# Nanobody variants against a Reyranella sigma factor

Target, a sigma factor from Reyranella: MTISSIALPAAPTPALCRQWYERHDISAAVGLARRHRQLVVDIAASYAANGRPCSDLIAEGQVGLMRAICRFDPDGGFCFEVCAALHVHAAIFDRVRGRAG

Starting nanobody, numbered sequentially along the chain: EVQLVESGGGLVQPGGSLRLSCAASGVTGDTRVMGWFRQAPGKGREFVATHISLPSFRRTNYADSVKGRFTISRDNAGNSVYLQMNSLRAEDTAVYYCLFRGESRTLDLEEYSYWGQGTQVTVSS

All structures and binding changes here are computed by a model, not measured.

## p.Ile52Gly

The binder's Ile52, in CDR2, has no assignable contacts because the starting design cannot be reliably placed on the target. Does glycine here raise, lower, or preserve binding?

Prediction: It lowers binding. Placement remains uncertain, so contacts cannot explain the loss. The starting design stays the incumbent, the best so far.

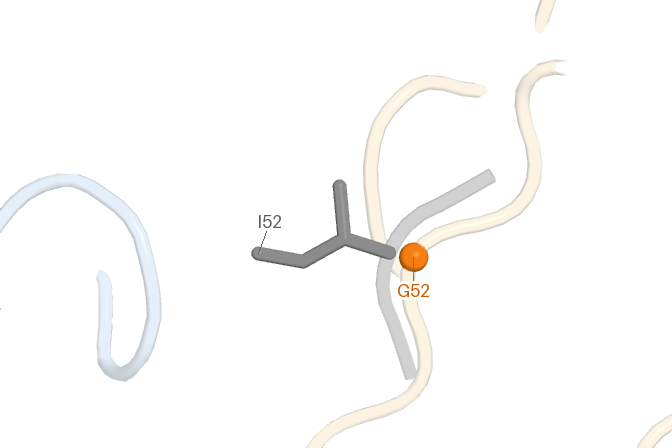
p.Ile52Gly with the old binder overlaid on the new pose, old side chain gray and new orange; target residues, otherwise blue, are too distant to draw. Each close-up shows one of several predicted models, with close polar atoms joined by dashes; only those that persist from model to model count as bonds in the text.

## p.Glu110Arg

The binder's Glu110, in CDR3, likewise has no defined partner. Should this charge reversal count as a gain-of-binding variant?

Prediction: No, binding is about the same. The binder still has no settled position, and the mutation is dropped.

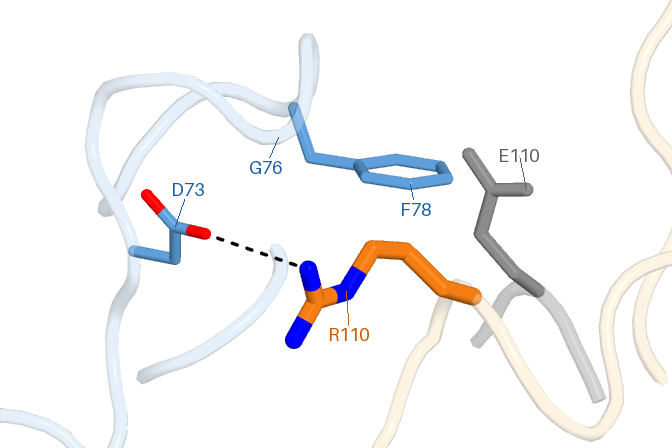
p.Glu110Arg with target Asp73, Gly76 and Phe78.

## p.Arg32Leu

Contacts are also undefined for the binder's Arg32, in CDR1. With leucine here, does the binder become less sticky?

Prediction: No, it becomes stickier. A credible interface appears, with Leu32 against target Leu86, a hydrophobic neighbor that probably suits leucine better than charged arginine. This variant becomes the incumbent.

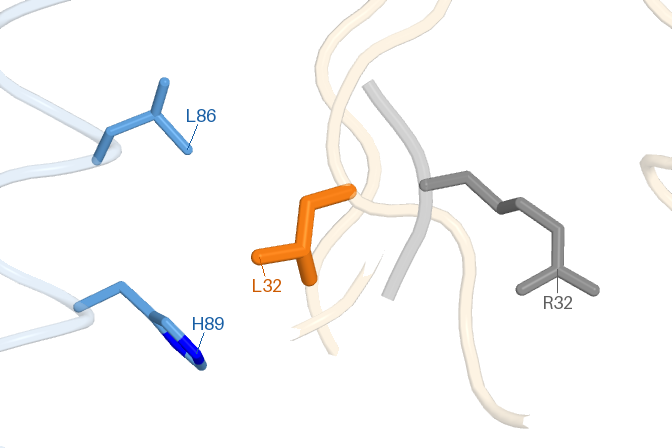
p.Arg32Leu with target Leu86 and His89.

## p.Thr50Ala + p.Pro55Tyr + p.Ser56Tyr

In CDR2, Thr50 rests on target Val82, Pro55 makes a backbone hydrogen bond to target Ser46, and Ser56 touches that same serine. Do these mutations affect binding?

Prediction: They don't appear to, and the incumbent stays. Tyr55 meets target Ser46 and Tyr47, and Tyr56 keeps the serine contact. However, Ala50 only grazes target Val82 and binder Arg105 leaves target Phe93, so gains and losses may cancel.

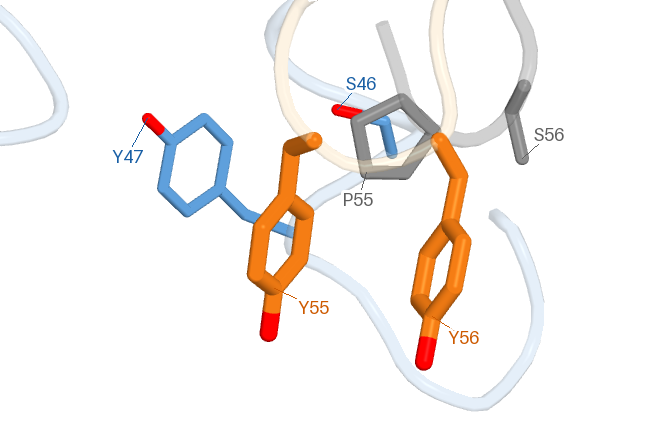
p.Pro55Tyr + p.Ser56Tyr with target Ser46 and Tyr47.

## p.Leu54Gly

Consider glycine in place of CDR2's Leu54, which lies against target Ile43 and His89. Does binding rise, fall, or hold?

Prediction: It falls sharply, and the binder loses its defined position. Glycine probably removes a hydrophobic anchor between these helical residues and may loosen the loop.

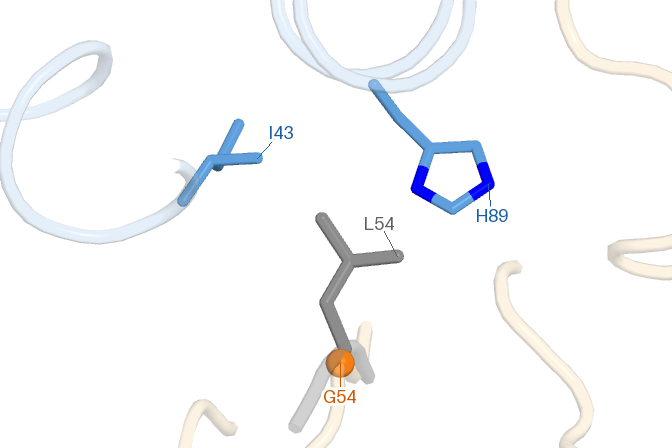
p.Leu54Gly overlaid on the earlier pose, with target Ile43 and His89.

## p.Leu32Gln

The binder's Leu32 contacts target Leu86. Is glutamine here a gain-of-binding mutation?

Prediction: No, it loses binding, and placement becomes unreliable. Glutamine is near leucine in size, which suggests that polarity is the problem, as it may be with arginine.

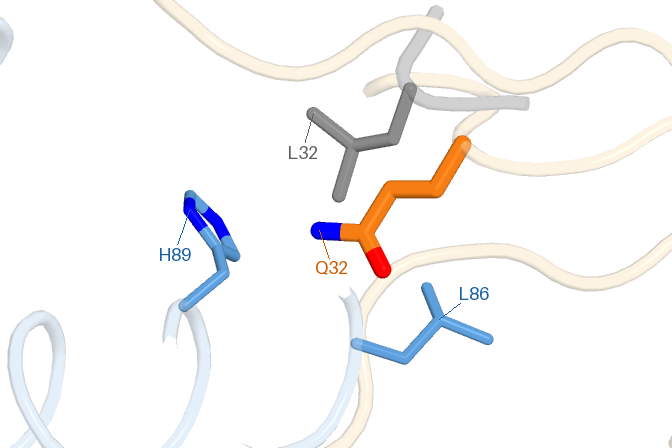
p.Leu32Gln with target Leu86 and His89.

## p.Leu32Pro + p.Pro55Val + p.Arg101Ile

The binder's Leu32 and CDR3's Arg101 both touch target Leu86, while Pro55 has its backbone bond to target Ser46. Does this variant make the binder less sticky?

Prediction: No, it is about equally sticky and is not kept. Pro32 and Ile101 retain target Leu86, Ile101 adds target Phe78, and Val55 meets target Ser46 and Tyr47. Binder Glu103 gains a hydrogen bond to target His89 and binder Leu107 reaches target Leu86, while binder Ser56 loses its packing. Individual effects cannot be separated.

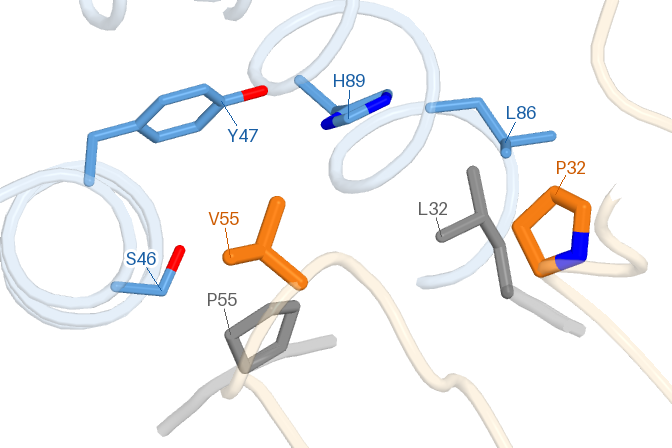
p.Leu32Pro + p.Pro55Val with target Ser46, Tyr47, Leu86 and His89.

## p.Leu54Tyr + p.Phe57Val + p.Leu107Arg

In CDR2, Leu54 touches target Ile43 and His89, and Phe57 covers target Leu39, Asp42 and Ile43. CDR3's Leu107 meets target Arg67 and His87. Does replacing all three affect binding?

Prediction: It seems to: binding weakens greatly, and no dependable interface remains. Tyrosine may crowd its site, valine may leave a gap, and arginine may repel target Arg67, but none is tested alone.

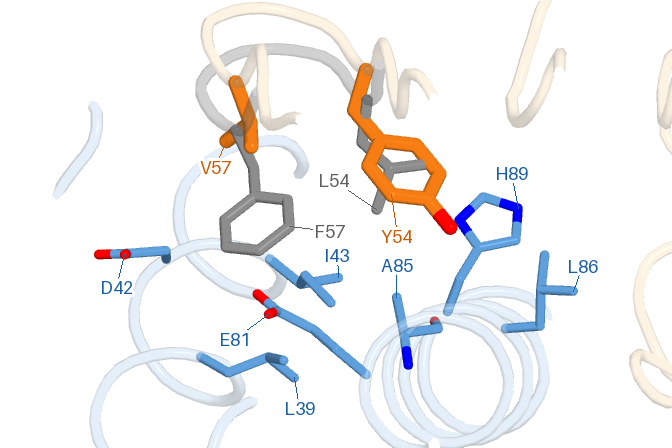
p.Leu54Tyr + p.Phe57Val overlaid on the earlier pose, with target residues including Leu39, Asp42, Ile43 and His89.

## p.Pro55His

Consider histidine for the binder's Pro55, whose backbone bonds to target Ser46. Does it raise, lower, or preserve binding?

Prediction: It raises binding, giving a new incumbent. His55 lies against target Ser46 and Tyr47, binder Leu107 gains target Ala90, and binder Ser56 eases off target Ser46. A polar ring may suit the two hydroxyl-bearing target residues. Tyrosine and valine reach them too, but only in combinations with no net gain.

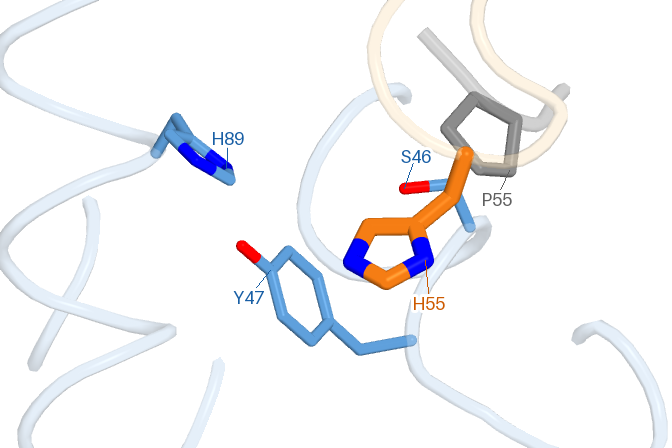
p.Pro55His with target Ser46, Tyr47 and His89.

## p.Ser56Thr

The binder's Ser56 now only brushes target Ser46. Should threonine be considered a gain of binding?

Prediction: No, it is neutral, and serine stays. Thr56 is just as peripheral, so its extra methyl probably has little to engage.

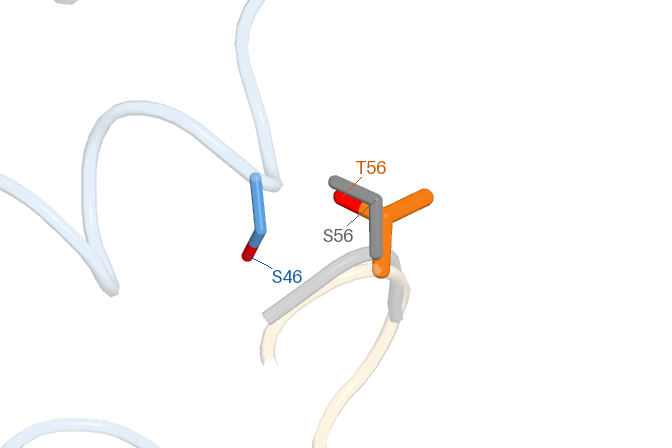
p.Ser56Thr with target Ser46.

## p.His55Met + p.Arg59Trp + p.Arg105His

In CDR2, His55 contacts target Ser46 and Tyr47, and Arg59 forms a salt bridge with target Asp42. CDR3's Arg105 has no consistent partner. Is this variant less sticky?

Prediction: Yes, less sticky. Met55 keeps histidine's partners, Trp59 meets target Cys79 and Glu81, and His105 reaches target Phe93. The salt bridge disappears, binder Phe47 leaves target Cys79, and binder Leu54 leaves target Ile43. These losses plausibly outweigh the new packing.

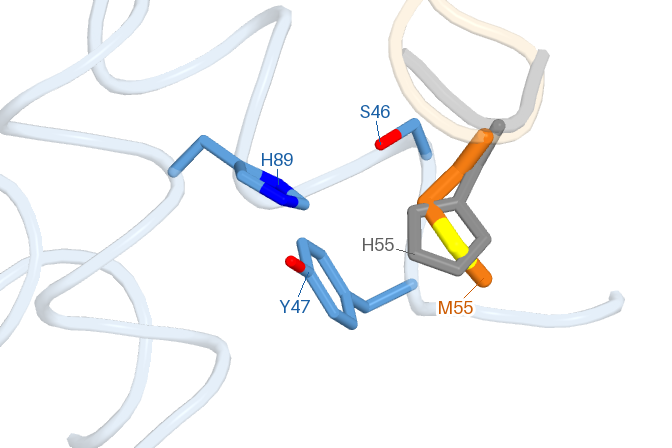
p.His55Met with target Ser46, Tyr47 and His89.

## p.Leu32Val

The binder's Leu32 still sits against target Leu86. Does shortening it to valine affect binding?

Prediction: It doesn't appear to, although Val32 makes no lasting contact. Avoiding a long polar side chain here may matter more than touching target Leu86. Leucine is retained.

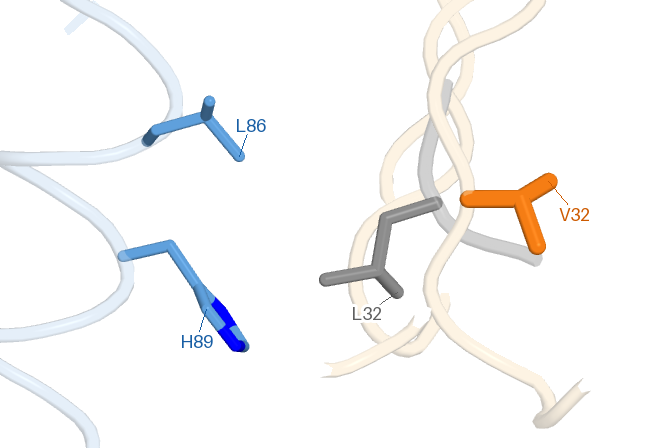
p.Leu32Val with target Leu86 and His89.

## p.Phe57His

Consider histidine for the binder's Phe57, which spans target Leu39, Asp42 and Ile43. Does binding rise, fall, or hold?

Prediction: It falls steeply, and the binder can no longer be placed with confidence. A smaller, polar ring probably covers the target's leucine and isoleucine poorly.

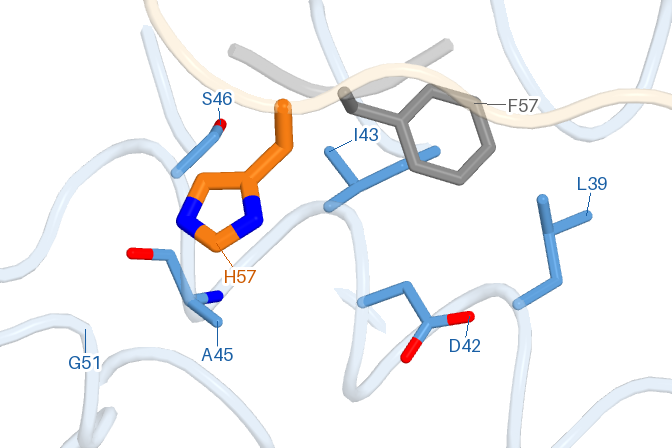
p.Phe57His with target residues including Leu39, Asp42 and Ile43.

## p.Thr31Ile + p.Leu54Ile + p.Tyr112Asn

The binder's Leu54 now touches target Ile43, Ala85 and His89. Thr31 in CDR1 and Tyr112 in CDR3 lack stable partners. Is this a gain-of-binding variant?

Prediction: Yes, it gains greatly and becomes the incumbent. Ile54 keeps leucine's partners and adds a backbone hydrogen bond to target Ser46, while Ile31 and Asn112 remain unengaged. Binder Leu107 and Leu109 lose target Ala90 and Leu86, respectively. Branched isoleucine may position the backbone favorably, but the gain belongs to the mutations together.

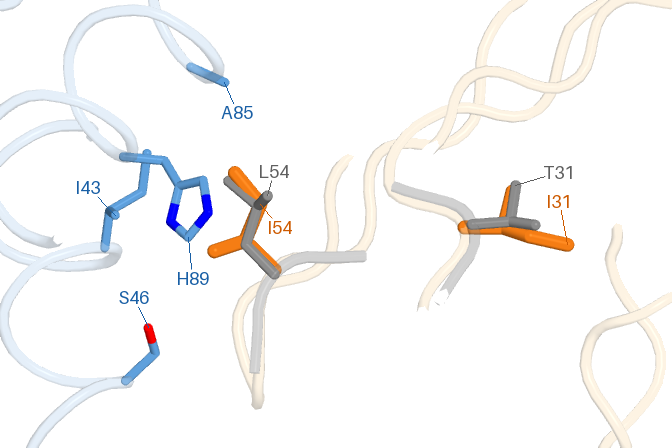
p.Thr31Ile + p.Leu54Ile with target Ile43, Ser46, Ala85 and His89.

## p.Arg101Ile

The binder's Arg101 leans on target Leu86. With isoleucine as the only change, does the binder become less sticky?

Prediction: Yes, far less sticky. Ile101 keeps target Leu86 and adds target Phe78, and binder Leu107 regains target Ala90, so contacts do not explain the loss. The same mutation appears in an earlier neutral combination, suggesting that its cost depends on the surrounding sequence.

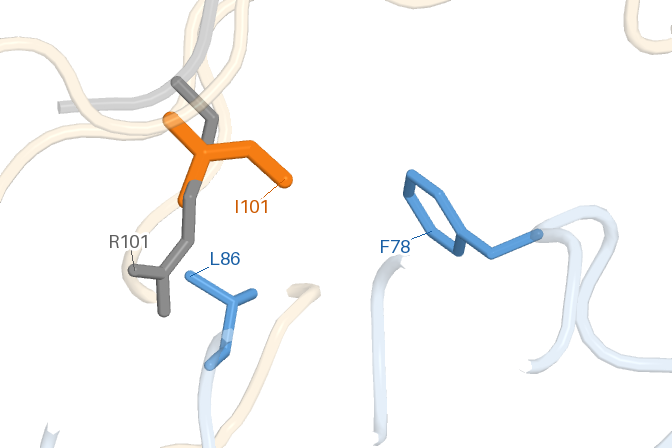
p.Arg101Ile with target Phe78 and Leu86.

## p.Arg101Ile + p.Thr106Asp + p.Ser113Thr

In CDR3, Arg101 contacts target Leu86, while Thr106 and Ser113 have no regular partners. Does changing them together affect binding?

Prediction: It seems to: binding weakens greatly. Ile101 again meets target Phe78 and Leu86, Asp106 stays unengaged, and Thr113 just skims target Phe78. Given its effect alone, p.Arg101Ile is the likely cause.

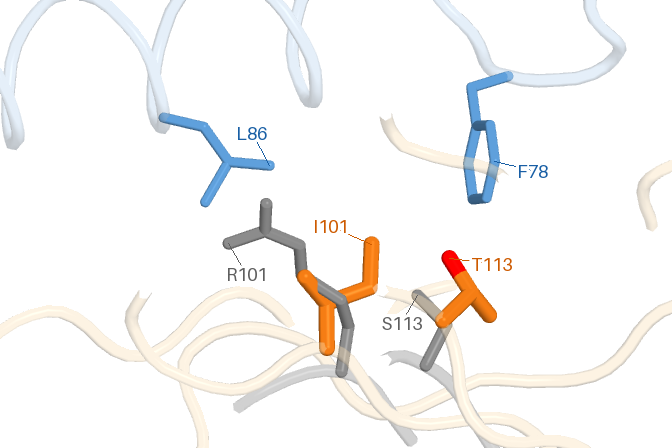
p.Arg101Ile + p.Ser113Thr with target Phe78 and Leu86.

## The resulting design and what the predictions favor

The best design carries p.Thr31Ile + p.Arg32Leu + p.Leu54Ile + p.Pro55His + p.Tyr112Asn. It has a confidently modelled interface and is predicted to bind far better than the start.

Final sequence: EVQLVESGGGLVQPGGSLRLSCAASGVTGDILVMGWFRQAPGKGREFVATHISIHSFRRTNYADSVKGRFTISRDNAGNSVYLQMNSLRAEDTAVYYCLFRGESRTLDLEENSYWGQGTQVTVSS

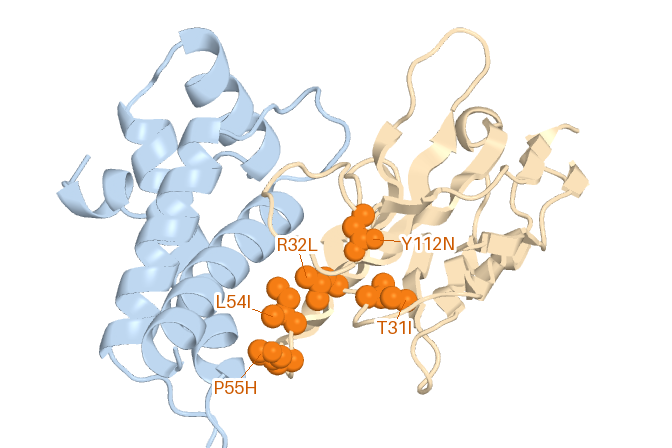
The final complex, target pale blue and binder pale orange, with side chains changed from the start as orange spheres.

The predictions favor a hydrophobic CDR2 against the target's helices: phenylalanine at binder position 57 over target Leu39 and Ile43, and isoleucine or leucine at 54 among target Ile43, Ala85 and His89. They also favor histidine at binder position 55 beside target Ser46 and Tyr47, with a nonpolar residue at 32 and arginine at 101 near target Leu86.

Around this core, binder Arg59 forms salt bridges with target Asp42 and Glu81, and binder Glu103 hydrogen-bonds to target His89. Binder Phe37, Leu99 and Leu109 gather around Phe78 in a target loop. None of these supporting positions is tested alone.

The predictions argue against glycine at binder positions 52 and 54, histidine at 57, arginine or glutamine at 32, and isoleucine at 101 in the final design, despite the extra contact it makes.